Substitutions in a minibinder against a phosphoribosyltransferase domain-containing protein

Target sequence: MSIEAAPELHYITDQAFLTDVRSVARQITDGDWKPDFVIGIGRGGLVPAVYISHHADLPMLSIDHSSKVPGFADELLAKVAAKSAAGVKLLFIDDINDSGGTIAYVRRLLADNDCEGANLRFAVLINNSRSRATVDYWAQMIDREEDKRWFVFPWEAVGTRNAIIEEALSVPERLA

Starting binder sequence: QTLLEELREYLREFRSMPTLRVRRLRYFAYRLVRSGKITPEERAVAEEIIAAVQAFMDANPEQFPRRRN

The target comes from Alphaproteobacteria, and the site joins the two ends of the chain shown: an N-terminal loop, Met1 to Pro7, and a largely helical C-terminal stretch, Glu166 to Ala176. The 69-residue binder meets both mainly through its second helix, with further contacts from its first helix and its tail. All structures are computed, and every effect comes from comparing modelled interfaces rather than from measurement. Each variant is made from the best design so far, called the template, and compared with it.

For R21P, predicted binding to the target is lower. The binder's Arg21, in the second helix, forms a salt bridge with target Glu4, whereas proline makes no lasting contact. Binder Leu20 and Leu25 also lose their packing, suggesting that proline, which lacks a backbone amide hydrogen, disturbs the helix.

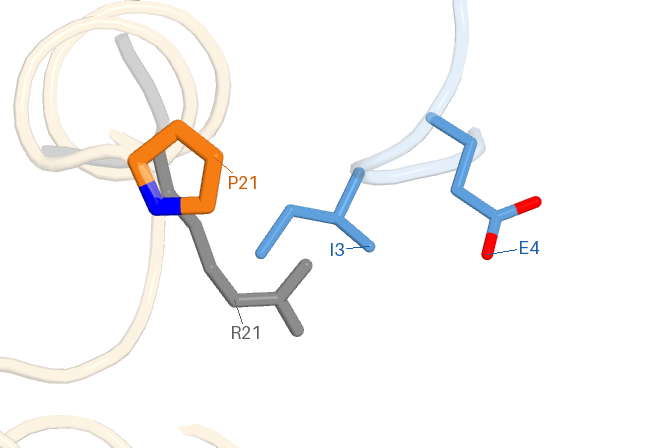
R21P is shown near target Ile3 and Glu4, with the old side chain in gray, the new one in orange and target residues in blue. These views use one predicted model apiece and draw its polar contacts as dashes; the text follows the consensus of the predictions, so the two can differ.

In simulations of the complex, the R21G+L25H variant is predicted to bind less favorably than the template. It cannot be placed reliably, so its contacts are unknown. Glycine gives up the bridge to target Glu4, and a polar histidine replaces the leucine lying against target Ile3; either could be responsible.

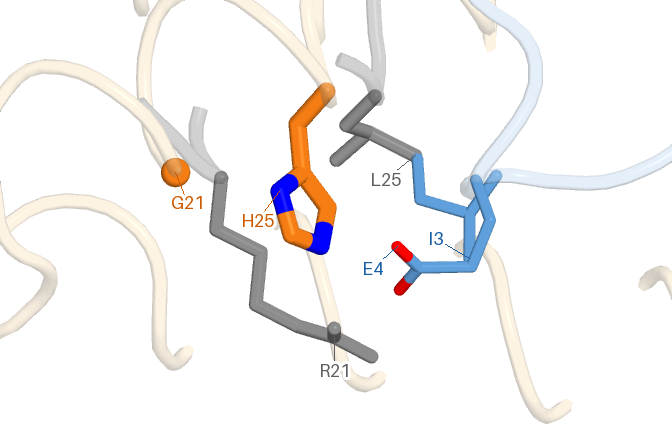
R21G and L25H are shown with target Ile3 and Glu4.

The Y10R+R23I+L32F form is predicted to perform far worse than the template, with no dependable binding geometry. In the template, binder Tyr10 reaches from the first helix to target Ile3, Leu32 covers target Met1, and Arg23 pairs with target Glu166 while touching Leu169 and Ser170. Both halves of the site are affected, and the causes cannot be separated.

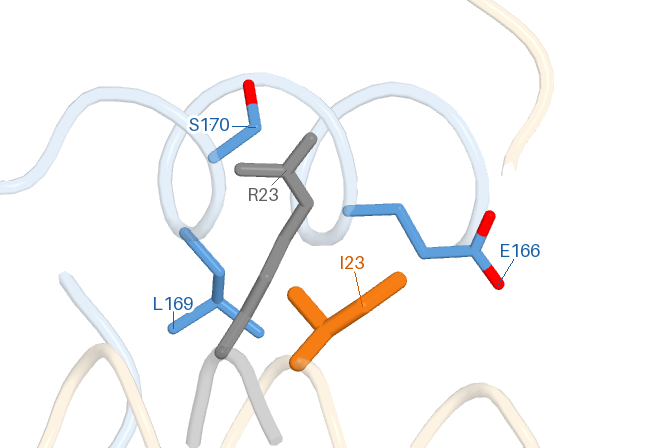
R23I is shown with target Glu166, Leu169 and Ser170.

For Y10K+L20P+R67S, computed binding is lower, and the binder's position is uncertain. The replaced residues rest against target Ile3, Glu166 and Ser170, respectively. A charge beside a hydrophobic residue, a proline in the second helix and a shorter side chain in the tail are all plausible liabilities.

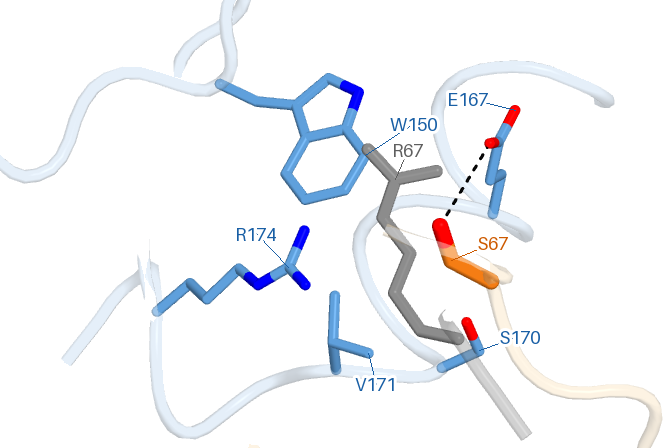
R67S is shown with target Trp150, Glu167, Ser170, Val171 and Arg174.

The Y30V variant is predicted to bind less favorably than the template, and the model finds no clear placement for it. The ring of binder Tyr30 lies against target Pro172 and Glu173. Aromatic rings pack well on proline, and the short, branched valine probably cannot reach across the same surface.

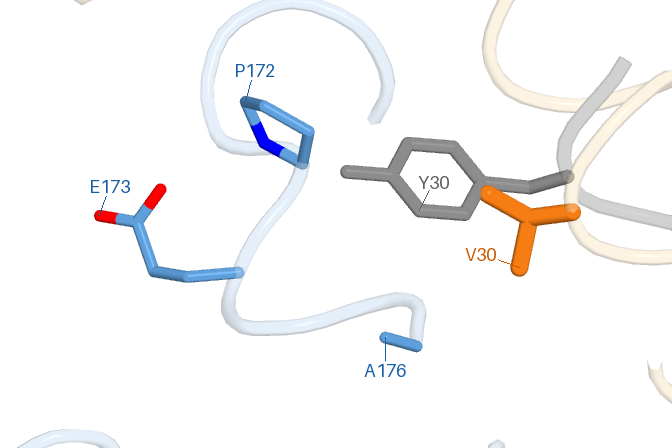
Y30V is shown with target Pro172, Glu173 and Ala176.

Against the target, the R31S form is expected to perform worse than the template, and its arrangement is unresolved. Binder Arg31 spans the two ends of the target, touching Met1 and Ala176 and hydrogen bonding to the Ser2 backbone. Serine is presumably too short to do this.

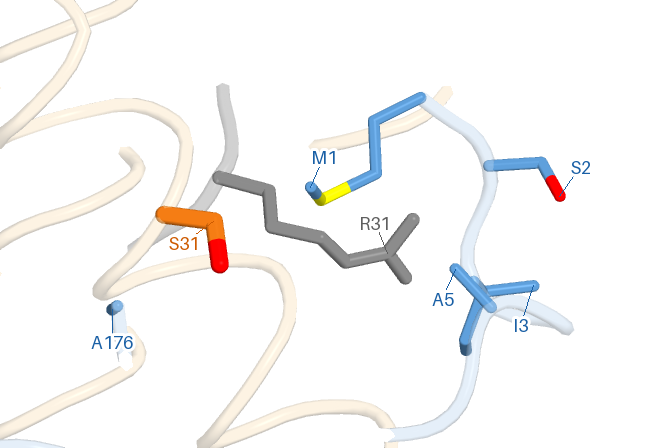
R31S is shown with target Met1, Ser2, Ile3, Ala5 and Ala176.

For R24Q, predicted binding is about steady. Binder Arg24 donates hydrogen bonds to the backbone of target Glu4 and Ala5, while glutamine only grazes Ile3, Glu4 and Leu169. These bonds appear to add little, perhaps because water can satisfy the same backbone groups. The template keeps arginine.

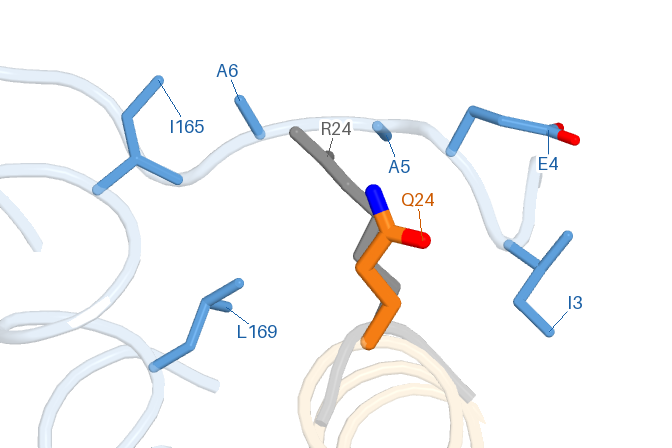
R24Q is shown with target Ile3, Glu4, Ala5, Ala6, Ile165 and Leu169.

In the modelled complex, the R21K+F28Y+N69D variant is expected to bind about as favorably as the template and is not adopted. Binder Lys21 loses the bridge to target Glu4, and Tyr28 covers target Met1, Ser2 and Ile3 just as phenylalanine does. At the binder's terminus, Asp69 gives up the hydrogen bonds of Asn69 to target Ser99, Thr102 and Arg174. Unless the effects offset one another, these polar contacts appear dispensable.

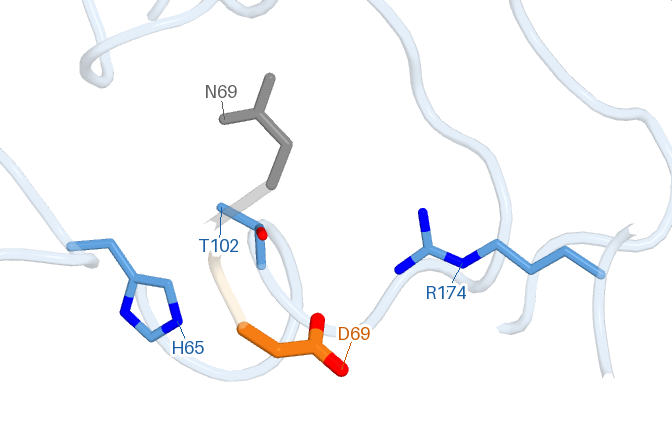
N69D is shown with target His65, Thr102 and Arg174, the old binder being laid onto the new pose.

The L25G+L32I form is predicted to perform worse than the template and has no well-defined position on the target. The two binder leucines cover target Ile3 and Met1. Glycine removes a side chain and favors helix poorly, while isoleucine branches closer to the backbone, so either may loosen this hydrophobic patch.

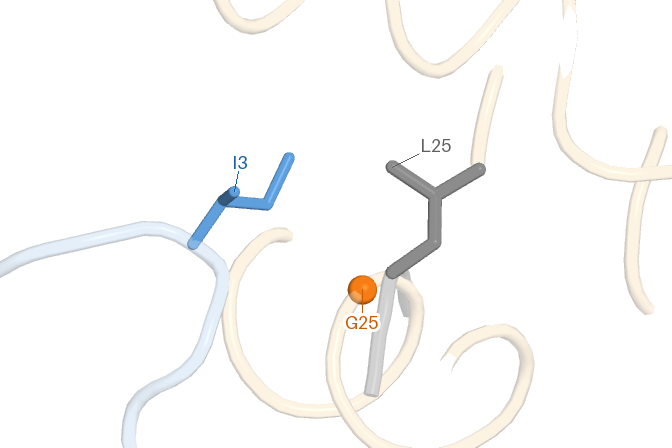
L25G is shown with target Ile3.

For T19N+F28Y+R67Y, predicted binding is higher. In the binder's tail, Arg67 touches only target Ser170, whereas Tyr67 lies along Glu166, Glu167 and Ser170. Binder Tyr28 keeps the contacts of phenylalanine, and Asn19 loses a marginal contact with target Glu166. The broader footprint of Tyr67 is a plausible explanation, although this variant does not isolate it. All three substitutions enter the template.

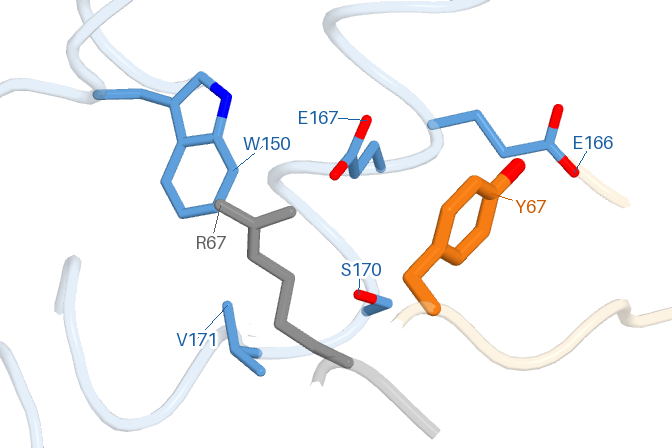
R67Y is shown with target Trp150, Glu166, Glu167, Ser170 and Val171.

In simulations, the R24L variant is predicted to bind more favorably than the new template. Binder Arg24, here bonded to the backbone of target Glu4 and touching Ala6, gives way to a leucine that rests on target Leu169. The gain comes even though binder Arg23 loses its bridge to target Glu166. Since glutamine made little difference earlier, the benefit probably lies in added hydrophobic contact rather than in removing the charge. Leu24 is carried forward.

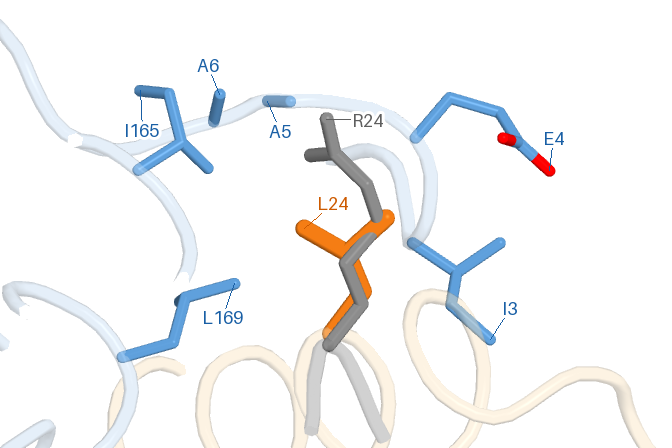
R24L is shown with target Ile3, Glu4, Ala5, Ala6, Ile165 and Leu169.

Against the target, the Y67K form is computed to perform worse than the template. Binder Tyr67 now hydrogen bonds to target Glu166 as well as lying along it, Glu167 and Ser170. Lysine forms a salt bridge with Glu166 and still touches the other two. Even on this acidic surface, a broad ring seems to be worth more than a flexible charge pair.

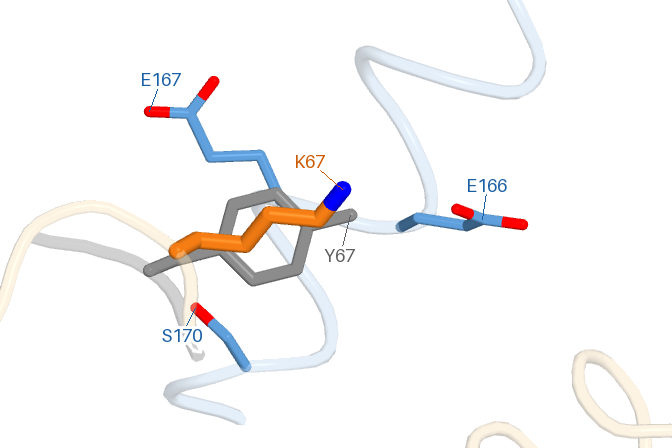
Y67K is shown with target Glu166, Glu167 and Ser170.

For Y27H, predicted binding is much lower. Binder Tyr27 sits in the middle of the second helix's binding face, among target Ala6, Pro7, Leu169, Pro172, Leu175 and Ala176. Histidine retains only Leu169 and Leu175. The smaller, more polar ring probably leaves this nonpolar hollow underfilled, and a new bridge from binder Arg34 to target Glu145 does not compensate.

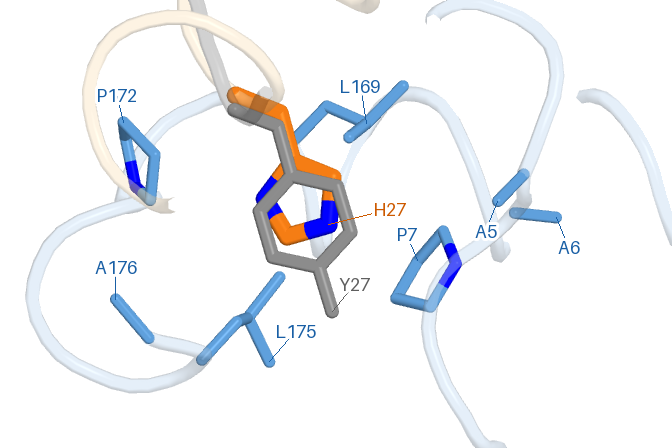
Y27H is shown with target Ala5, Ala6, Pro7, Leu169, Pro172, Leu175 and Ala176.

In the modelled complex, the S35V+Y67H variant is predicted to bind far less favorably than the template. Binder Val35 packs against target Met1, which serine only brushes. His67 keeps target Glu167 and Ser170 but loses both the packing and the hydrogen bond to Glu166. This fits a preference for tyrosine at 67, though valine, a poor helix former, may share the blame.

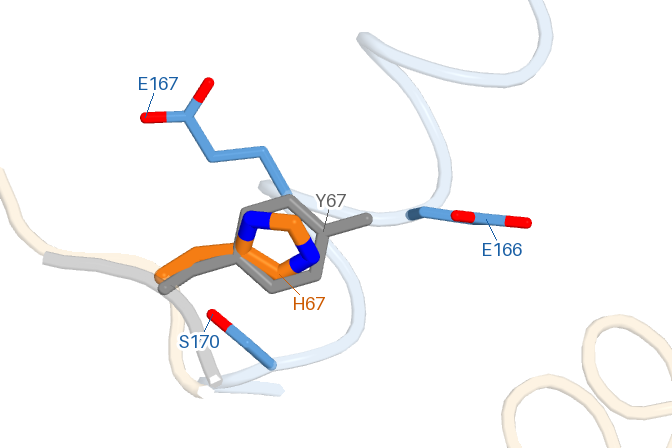
Y67H is shown with target Glu166, Glu167 and Ser170.

The Y27R form is expected to perform far worse than the template. Arginine hydrogen bonds to the backbone of target Ala5 and Ala176 and still touches Pro7, Leu169 and Leu175, but gives up packing on Ala6, Pro172 and Ala176. Binder Arg31 and Arg34 also lose hydrogen bonds to the target backbone. As with histidine, polar groups appear to be a poor exchange for tyrosine's fit.

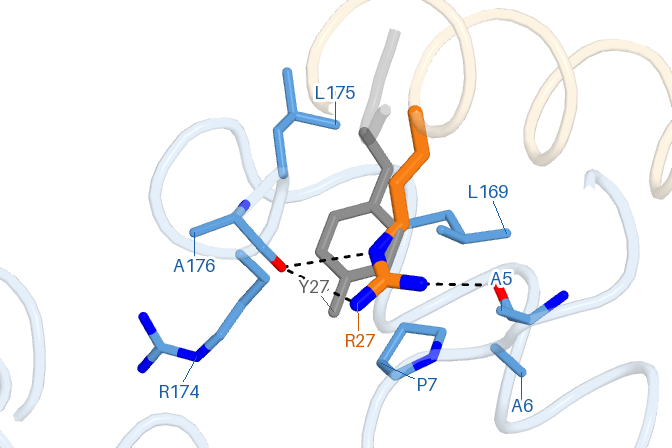
Y27R is shown with target Ala5, Ala6, Pro7, Leu169, Arg174, Leu175 and Ala176.

For Y10L+R31Y+L32A, computed binding is much lower, and no trustworthy arrangement emerges. All three binder positions face the target's first residues. Leucine and alanine offer less surface to target Ile3 and Met1, and tyrosine may be unable to reproduce arginine's bond to the Ser2 backbone. Their individual effects remain unknown.

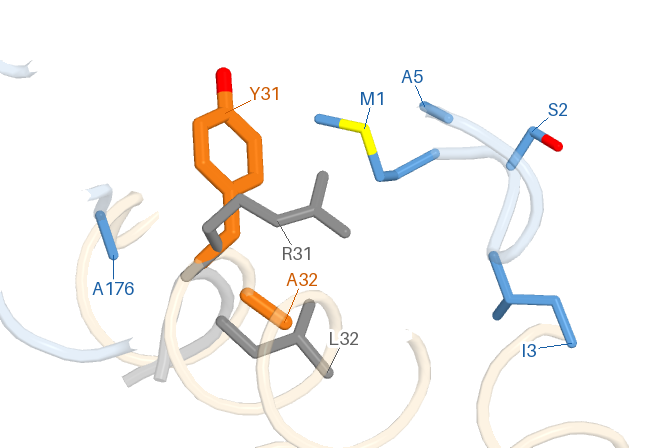
R31Y and L32A are shown with target Met1, Ser2, Ile3, Ala5 and Ala176.

In simulations, the R26H+R34K variant is expected to bind more favorably than the template. Binder His26 touches target Pro172 as arginine does. Lys34 stays against target Ala176 and near the similarly charged Lys148, but lacks arginine's hydrogen bonds to the backbone of Glu173 and Ala176. Binder Arg23 regains its bridge to target Glu166, yet the contacts do not clearly explain the improvement or assign it to either substitution. Both are retained.

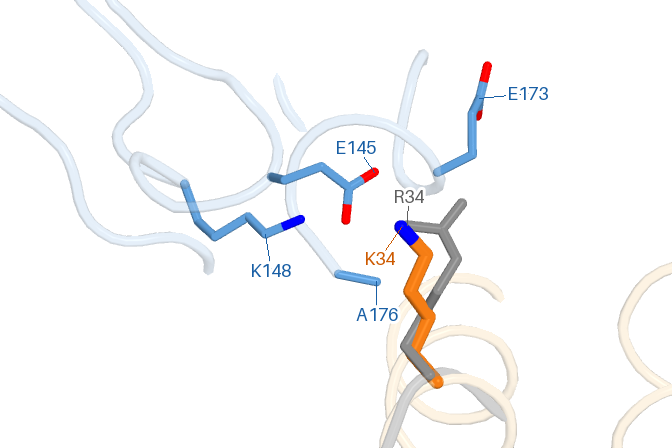
R34K is shown with target Glu145, Lys148, Glu173 and Ala176.

Against the target, the L25K+Y30K+R66W form is predicted to perform far worse than the template. Binder Lys25 adds a salt bridge to target Glu4 and a bond to the Ile3 backbone, and Trp66 settles on target Ser170, Pro172 and Leu175, where arginine merely skims Ser170. However, Lys30 abandons target Pro172 and Glu173, the binder shifts, and its Arg23 loses target Glu166. The loss of the Tyr30 ring is a likely contributor, given the earlier result with valine.

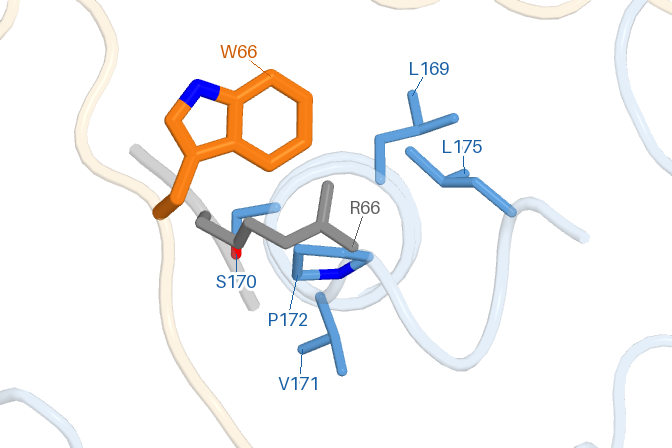
R66W is shown with target Leu169, Ser170, Val171, Pro172 and Leu175.

The best design overall carries T19N+R24L+R26H+F28Y+R34K+R67Y. Its interface is modelled with confidence, and its predicted binding is far better than that of the starting binder.

Final binder sequence: QTLLEELREYLREFRSMPNLRVRLLHYYAYRLVKSGKITPEERAVAEEIIAAVQAFMDANPEQFPRYRN

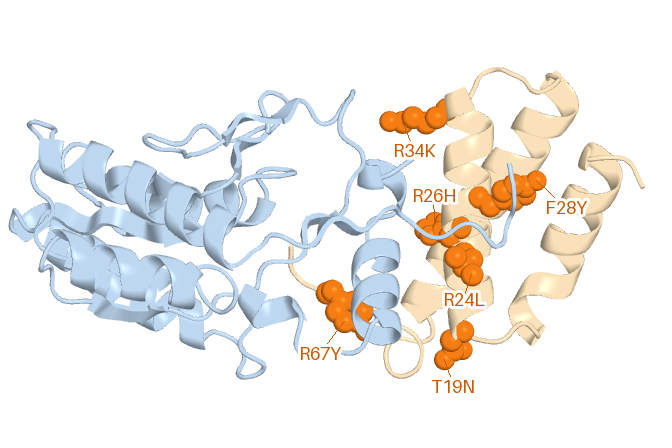
The final complex is shown with the target in pale blue, the binder in pale orange and side chains that differ from the start as orange spheres.

The predictions favor a helix that covers the nonpolar surface where the target's two ends meet. Single substitutions support tyrosine at binder position 27 in the hollow around target Leu169 and Leu175, leucine at 24 against target Ala6 and Leu169, tyrosine at 30 over target Pro172, and a long arginine at 31 reaching target Met1, Ser2 and Ala176. In the tail, they favor tyrosine at 67 along target Glu166, Glu167 and Ser170. Evidence from combined substitutions is less direct, but supports keeping binder Tyr10, Leu25, Leu32 and an aromatic ring at 28 around target Met1 and Ile3, with Arg23 beside target Glu166.

The models disfavor proline or glycine in the binding helix, short side chains at 30 and 31, and histidine or arginine at 27. Several hydrogen bonds at the edges appear expendable, and a new salt bridge or backbone bond is not expected to make up for lost aromatic packing.